# Designing a minibinder against a Roizmanbacteria HPt domain

The starting design is a helical minibinder of 78 residues that finds no well-defined position on its target, an HPt domain-containing protein from Candidatus Roizmanbacteria. All structures and effects on binding described here are computed, and none has been measured experimentally.

Target sequence: MVDFDLKSYTALYLKNAQEEIRLIRSFIDQKDVDVKTLHRVCHTLKGQSFFMGFDDIGLKALELETYFKAKLENTQVNEINVEAILTEIEKLIVVHVIPSKEGIHGSPPTRG

Starting binder: SSEEVKEVERKIYVLVAEALGGGEPPSEASRREAKEALRKMSKKERREVIRKILDIFMPYLSEEEKNAVLQEILSQLQ

Predicted structure:
Amino acid sequence: MVDFDLKSYTALYLKNAQEEIRLIRSFIDQKDVDVKTLHRVCHTLKGQSFFMGFDDIGLKALELETYFKAKLENTQVNEINVEAILTEIEKLIVVHVIPSKEGIHGSPPTRG
Amino acid sequence: SSEEVKEVERKIYVLVAEALGGGEPPSEASRREAKEALRKMSKKERREVIRKILDIFMPYLSEEEKNAVLQEILSQLQ
């Protein structure tokens, strides 16, 4: 049985996800918001996250993708807090991808 | 069968990530299983699956760069 070595190769995912988050932040701050590009970047982050088995991140990226797809298609959609969602994604990335140097071996946090 | 496809793709991802210098090296068992998964595919299927993974994780590489990584991985099946 093959152990999933995907976690040992999470560095590539981290590089991509960090760049995609940066792109999303950059694009939402511009005067002429490029919704097509925002939709595509969110779609990419979603696909990469689900591929890695980070379903919680994938679902957050899906929320963003769905929002920008609706905007792209001129469908009525409730406004969302994109920055808050990106911040949640960053927190989840730390949990999944960046091992704790003090904790070593990925022990669950004791704070519950 | 969508889950079976994902399982095969994750095995093969090990070789793509290794070729790009990401993360810790895979176990010998994982490397062997990834190569076995590729050997069960036709030549066309191998290129398609490796290319799909590259497009997912390295959308910023040029076509030439993606092809170079593809050829590197395929050469390991020899």
């Amino acid at each position: 049985m093959v152990d999933f070595d995907l976690k040992s190769y999470t560095a590539l995912y981290l590089k991509n996800a960090q760049e995609e988050i940066r792109l999303i932040r950059s694009f939402i701050d511009q005067k002429d918001v490029d919704v097509k590009t925002l939709h595509r970047v969110c779609h990419t982050l979603k696909g990469q996250s689900f591929f890695m088995g980070f379903d919680d991140i994938g679902l957050k990226a899906l929320e963003l993708e769905t929002y920008f797809k609706a905007k792209l298609e001129n469908t009525q959609v409730n406004e969302i807090n994109v920055e808050a969602i990106l911040t949640e994604i960053e927190k989840l990335i730390v949990v999944h991808v960046i091992p704790s140097k003090e904790g070593i071996h990925g022990s669950p946090p004791t704070r519950g | 069968s969508s889950e079976e496809v994902k399982e095969v793709e994750r095995k093969i991802y090990v070789l793509v990530a290794e070729a790009l210098g990401g993360g810790e090296p895979p176990s010998e068992a994982s490397r062997r299983e990834a190569k076995e998964a590729l050997r069960k595919m036709s030549k066309k299927e191998r290129r398609e699956v490796i290319r799909k993974i590259l497009d997912i994780f390295m959308p910023y590489l040029s076509e030439e760069e993606k092809n170079a990584v593809l050829q590197e991985i395929l050469s390991q099946l020899q």

Each trial mutates the best design so far, initially the starting design, and is judged against it.

## Trial 1: Y13T+S27H

On this binder, Y13T+S27H is predicted to loosen binding. A small, branched threonine replaces the aromatic Tyr13 in the binder's first helix, and an imidazole replaces the hydroxyl of loop residue Ser27. Neither design docks reliably, so the loss cannot be traced to a contact or assigned to either mutation. Both are dropped.

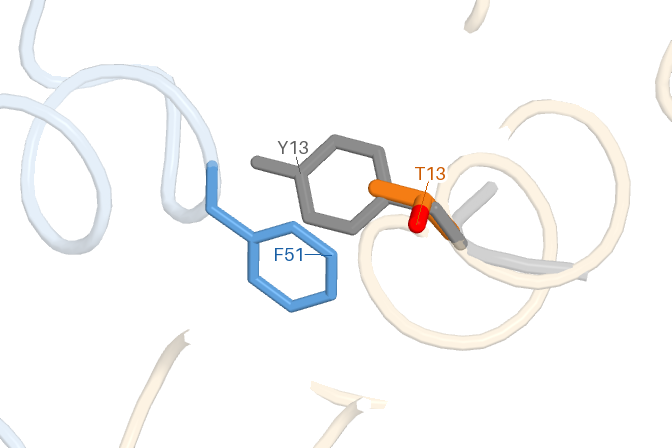
Y13T near target Phe51, with the designs superposed and the old side chain in gray, the new one in orange and target residues in blue. Here and below, any dashes link polar atoms that lie close in one sampled model; a bond that most other predictions lack is treated as absent in the text.

## Trial 2: N67D

With N67D, the binder is expected to bind less tightly. The mutation turns a neutral amide in the fourth helix into a carboxylate of nearly the same shape. The binder's placement is uncertain before and after, leaving no contacts to show why the charge is unwelcome. Asn67 stays.

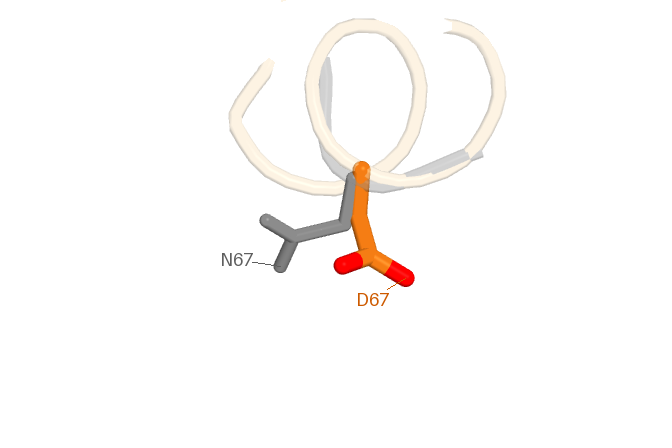
N67D in the superposed designs, with no target residue near enough to draw.

## Trial 3: P26A

Under P26A, interaction with the target is predicted to be disfavored. Alanine frees the loop backbone from the constraint of the proline ring and restores an amide hydrogen. No dependable binding mode emerges to explain the result, and the starting design is retained.

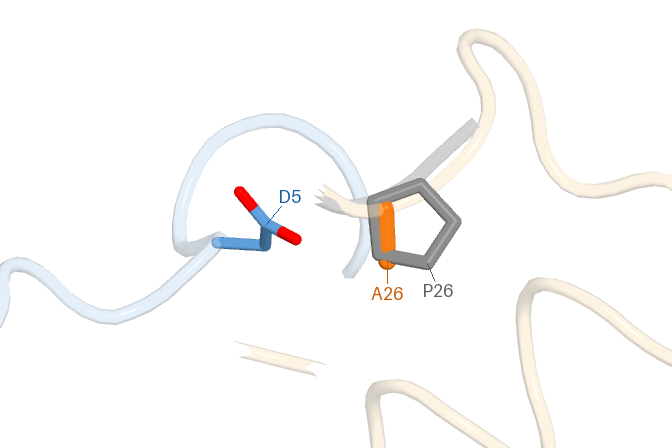
P26A near target Asp5, with the designs superposed.

## Trial 4: Y13L

The Y13L variant is predicted to be a looser binder than the best design so far. Leucine keeps this first-helix position hydrophobic but lacks tyrosine's ring and hydroxyl. Both substitutions tried here fare worse, which hints that tyrosine is useful, although the complexes are too uncertain to show how. Tyr13 is kept.

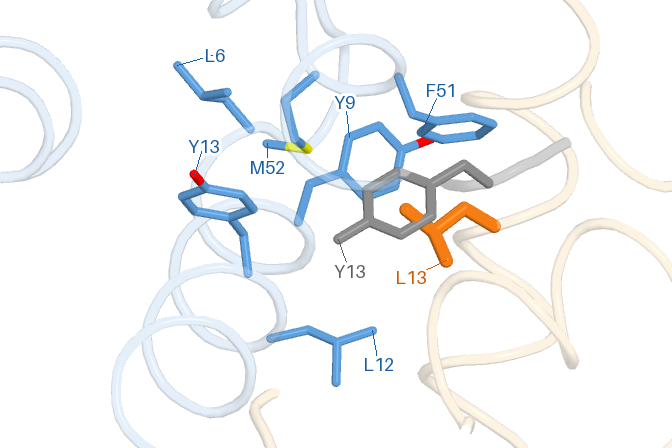
Y13L among target Leu6, Tyr9, Leu12, Tyr13, Phe51 and Met52.

## Trial 5: F57Y

F57Y is predicted to make the binder hold the target more loosely. It adds a hydroxyl to a phenyl ring in the third helix. Such a group is costly to bury without a hydrogen-bond partner, but with neither design settled on the target, that explanation is conjecture. The mutation is discarded.

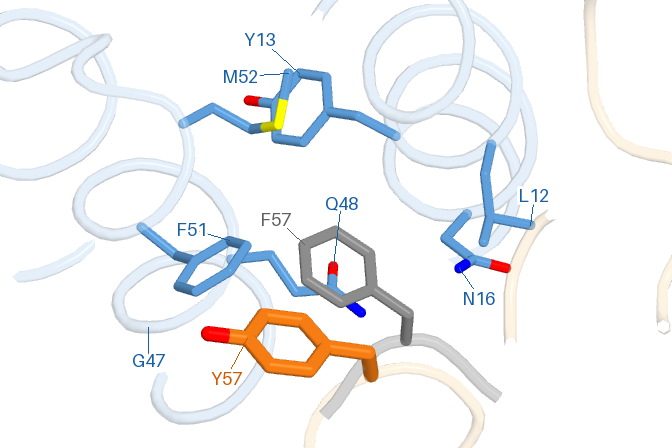
F57Y among target Leu12, Tyr13, Asn16, Gly47, Gln48, Phe51 and Met52.

## Trial 6: E18W+I56S

With E18W+I56S, weaker binding is expected. A bulky indole replaces a charged side chain in the first helix, while a small polar group replaces a hydrophobic one in the third. The docking remains unresolved and the two effects cannot be separated. Neither mutation is kept.

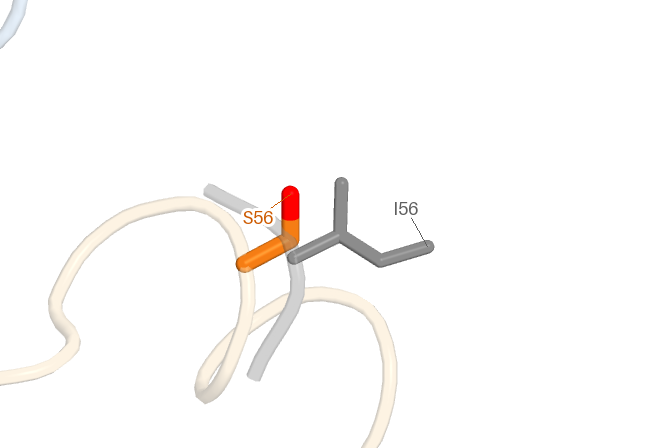
I56S in the superposed designs, with no target residue within drawing range.

## Trial 7: F57M

Under F57M, the modeled interaction is less favorable. Methionine preserves the nonpolar character of this third-helix position but exchanges a rigid ring for a flexible chain. Since tyrosine also fares worse, the position may prefer an unadorned phenyl ring, though there are no trustworthy contacts to confirm it. Phe57 remains.

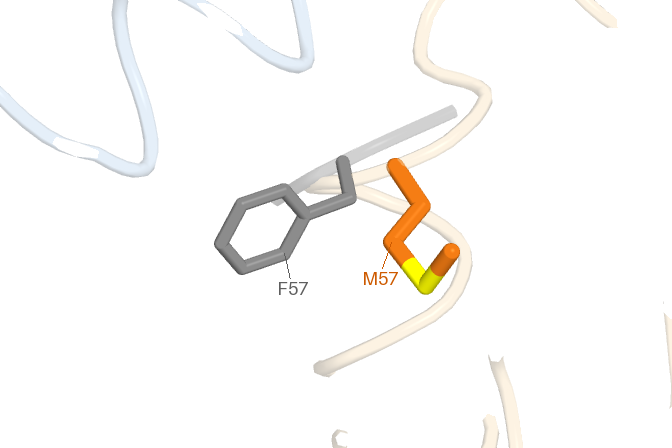
F57M in the superposed designs, with no target residue close enough to appear.

## Trial 8: E24A+Y60F

The E24A+Y60F variant is predicted to bind more loosely than the best design so far. Both mutations strip polar groups from binder loops, a carboxylate at position 24 and a hydroxyl at position 60. The binder still lacks a definite orientation, and either change could be responsible. The pair is set aside.

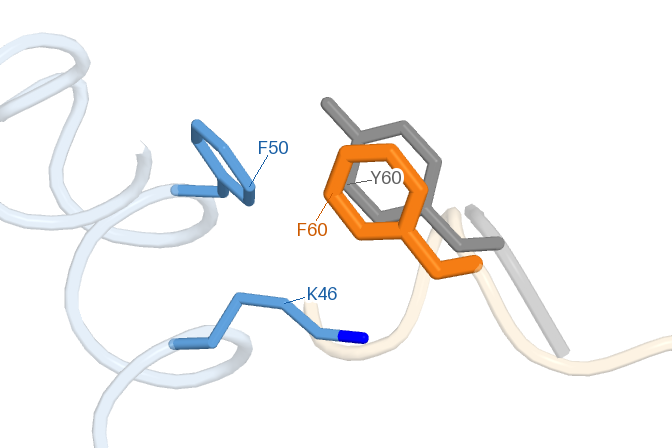
Y60F near target Lys46 and Phe50, with the designs superposed.

## Trial 9: Y60W

The binder carrying Y60W is predicted to bind about as well as the best design so far. The loop seems to tolerate a larger aromatic side chain, but the extra surface brings no defined interface. With nothing gained, the starting design stays in place.

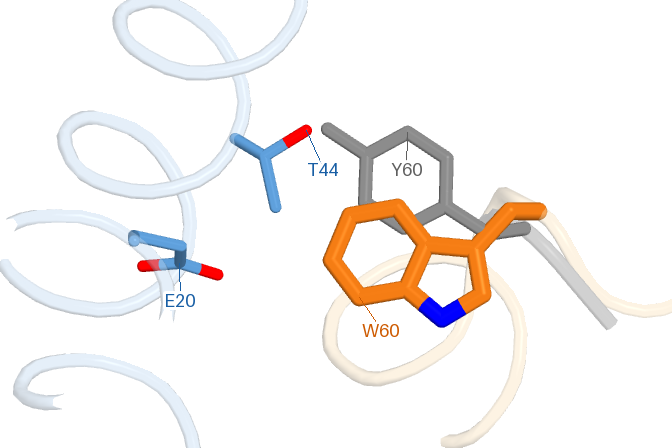
Y60W near target Glu20 and Thr44, with the designs superposed.

## Trial 10: P26A+L61G

With P26A+L61G, the binder is expected to bind far more tightly. It now takes up a defined position on the target, yet the mutated loop residues contribute little directly. Ala26 only grazes target Asp5 and Ser8, and Gly61 has no persistent contact.

Both mutations allow more backbone freedom, so they may let the binder arrange other side chains against the target. P26A alone is predicted to be unfavorable, so its outcome depends on position 61. L61G is untested alone, so the gain belongs to the pair. This becomes the best design so far.

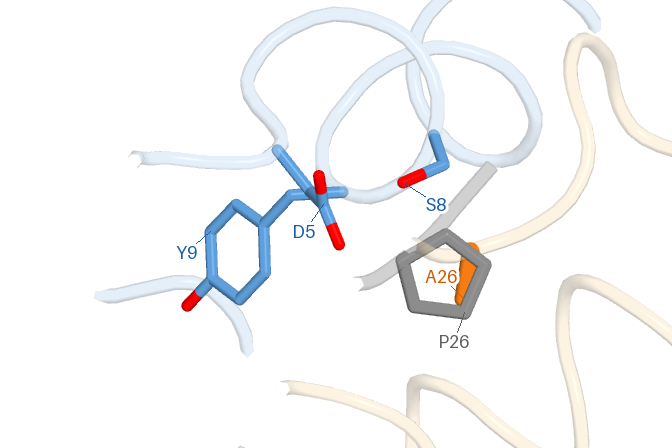
P26A beside target Asp5, Ser8 and Tyr9.

## Trial 11: Y13L

Under Y13L, now in the docked design, interaction is predicted to be disfavored. Binder Tyr13 rests against target Tyr9, Leu12, Phe51 and Met52 and forms a hydrogen bond to the backbone of Tyr9. Leucine keeps only the packing with Tyr9 and Phe51.

Elsewhere, binder Val14 and Ser30 gain contacts with target Tyr9 and Asp5, respectively, while binder Glu24 loses target Lys7 and binder Phe57 loses target Met52. Tyrosine's length and broad ring probably span this hydrophobic patch better than a smaller side chain can, consistent with the earlier leucine and threonine variants. Tyr13 stays.

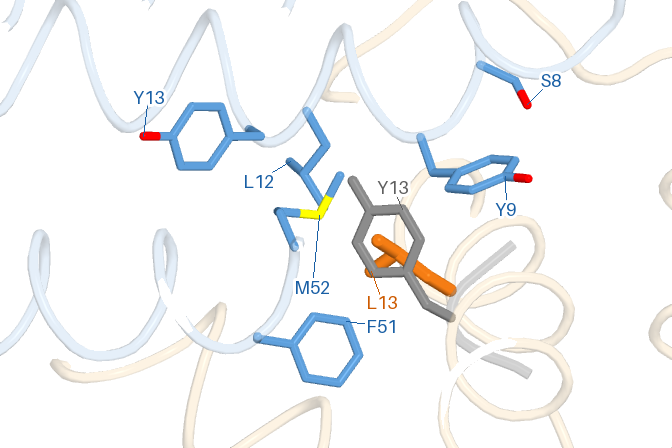
Y13L among target Ser8, Tyr9, Leu12, Tyr13, Phe51 and Met52.

## Trial 12: E24D

The E24D variant is predicted to bind far more loosely than the best design so far. Glu24, in a binder loop, lies against target Lys7, whereas the aspartate variant has no reliable docking position at all. The charge is unchanged and the side chain is just one methylene shorter, so reach or loop conformation may be what matters. A single packing contact hardly explains so large an effect. Glu24 is retained.

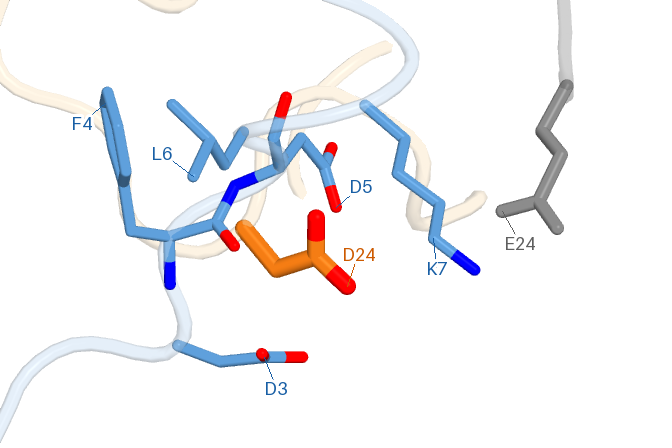
E24D near target Asp3, Phe4, Asp5, Leu6 and Lys7, with the designs superposed.

## Trial 13: K6L

On this binder, K6L is predicted to tighten binding. Lys6, early in the first helix, has no lasting contact with the target, but leucine there packs against target Phe51. Binder Val14 also gains target Tyr9, while binder Glu24 and Tyr60 lose their contacts with target Lys7 and Arg40, respectively.

Leucine favors helices and can cover an aromatic ring without bringing a charge alongside it. The likely benefit is a larger hydrophobic contact around Phe51, which outweighs the contacts given up. K6L is carried forward.

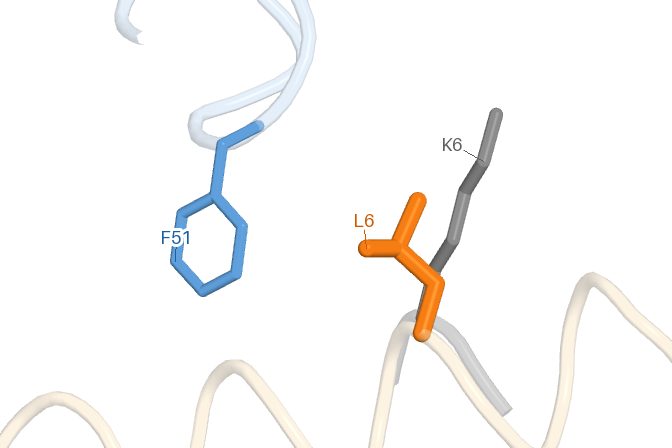
K6L beside target Phe51.

## Trial 14: M58N

With M58N, tighter binding is expected. Neither methionine nor asparagine at this loop position, just after the third helix, touches the target consistently. The changes appear elsewhere: binder Lys11 and Val14 pack against target Phe4, and binder Glu24 against target Tyr9. Binder Tyr13 loses its contact with target Leu12, and binder Ser30 its hydrogen bond to target Asp5.

Asparagine is polar and well suited to turns, so it may adjust the loop and thereby the seating of the whole binder. The contacts do not establish that mechanism. M58N joins the best design so far.

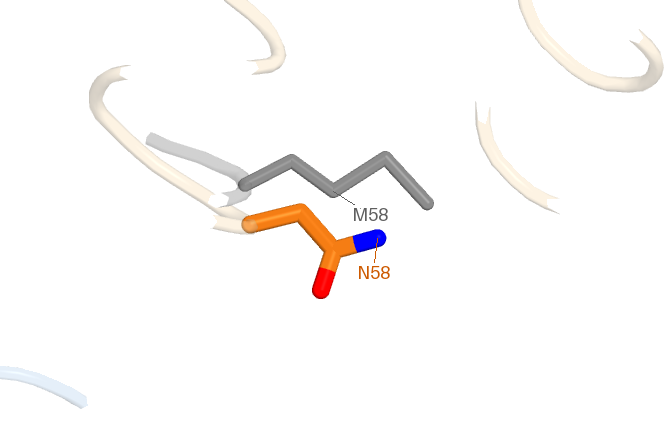
M58N, with no target residue near enough to draw.

## Trial 15: R10V

Under R10V, interaction is predicted to be strongly disfavored. Arg10, in the binder's first helix, packs against target Leu6 and Phe51 and hydrogen-bonds to the backbone of target Phe50 and Phe51. With valine, the binder no longer docks in a defined way.

Arginine can do two jobs here, laying its long side chain along nonpolar groups while its guanidinium donates hydrogen bonds to carbonyls at the end of a target helix. Valine has neither the reach nor the donors, which probably accounts for the loss. Arg10 is kept.

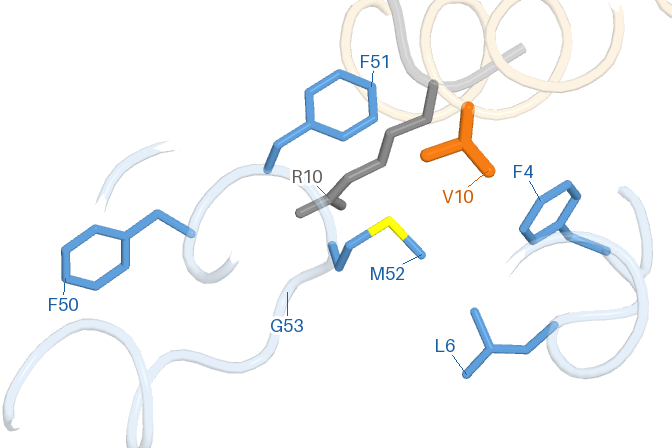
R10V among target Phe4, Leu6, Phe50, Phe51, Met52 and Gly53.

## Trial 16: V14F

The V14F variant is expected to be a much looser binder than the best design so far. Val14, in the first helix, fits against target Phe4 and Tyr9, and phenylalanine leaves the complex without a dependable arrangement. Aromatic neighbors might seem to invite another ring, but the space is plausibly already filled, so added bulk would push the partners apart. Val14 stays.

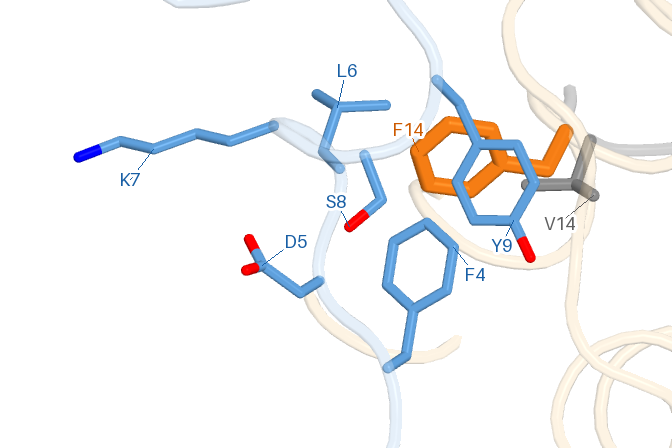
V14F near target Phe4, Asp5, Leu6, Lys7, Ser8 and Tyr9, with the designs superposed.

## The final design

The best design overall comes from trial 14 and carries K6L+P26A+M58N+L61G. It is predicted to bind far more tightly than the starting design, through a confidently modeled interface.

Final binder: SSEEVLEVERKIYVLVAEALGGGEPASEASRREAKEALRKMSKKERREVIRKILDIFNPYGSEEEKNAVLQEILSQLQ

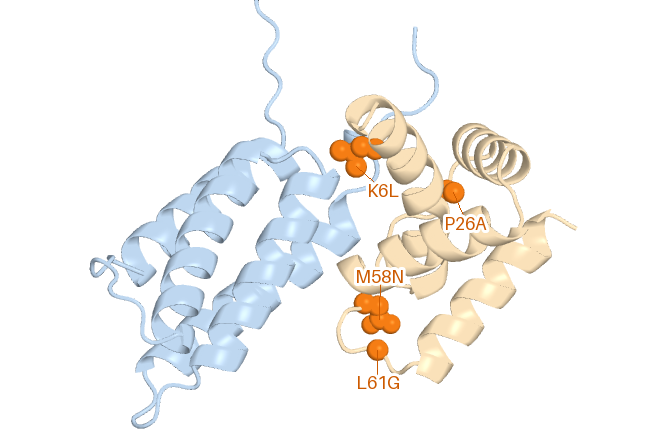
The whole final complex, with the target in pale blue, the binder in pale orange and the side chains that differ from the start as orange spheres.

## What this target wants from a binder

The predictions favor a binder that covers the target's aromatic and hydrophobic patch of Phe4, Leu6, Tyr9, Leu12, Phe51 and Met52. Target Phe51 is the hub, contacted by binder Leu6, Glu9, Arg10, Tyr13, Ile53 and Phe57. Along the binder's first helix, the preferences are an aliphatic side chain at position 6, a long hydrogen-bond donor at 10, tyrosine at 13 and a compact hydrophobic residue at 14. In the third helix, phenylalanine at 57 covers target Leu12, Gln48, Phe51 and Met52, although its alternatives were tried only before the binder had a defined position.

Hydrogen bonds complete the modeled interface. Binder Glu24 reaches the backbone of target Thr10 and Ala11, binder Gly22 pairs backbone to backbone with target Leu12, and binder Ser27 and Ser30 bond to target Tyr9. The backbone of binder Ile56 and Phe57 engages target Gln48 and Asn16, respectively. Loop residues with little or no target contact also matter, with the predictions favoring Ala26 together with Gly61, and Asn58.

The changes to avoid, on these predictions, are shortening Arg10 or Glu24, enlarging Val14, and replacing Tyr13 with a smaller side chain.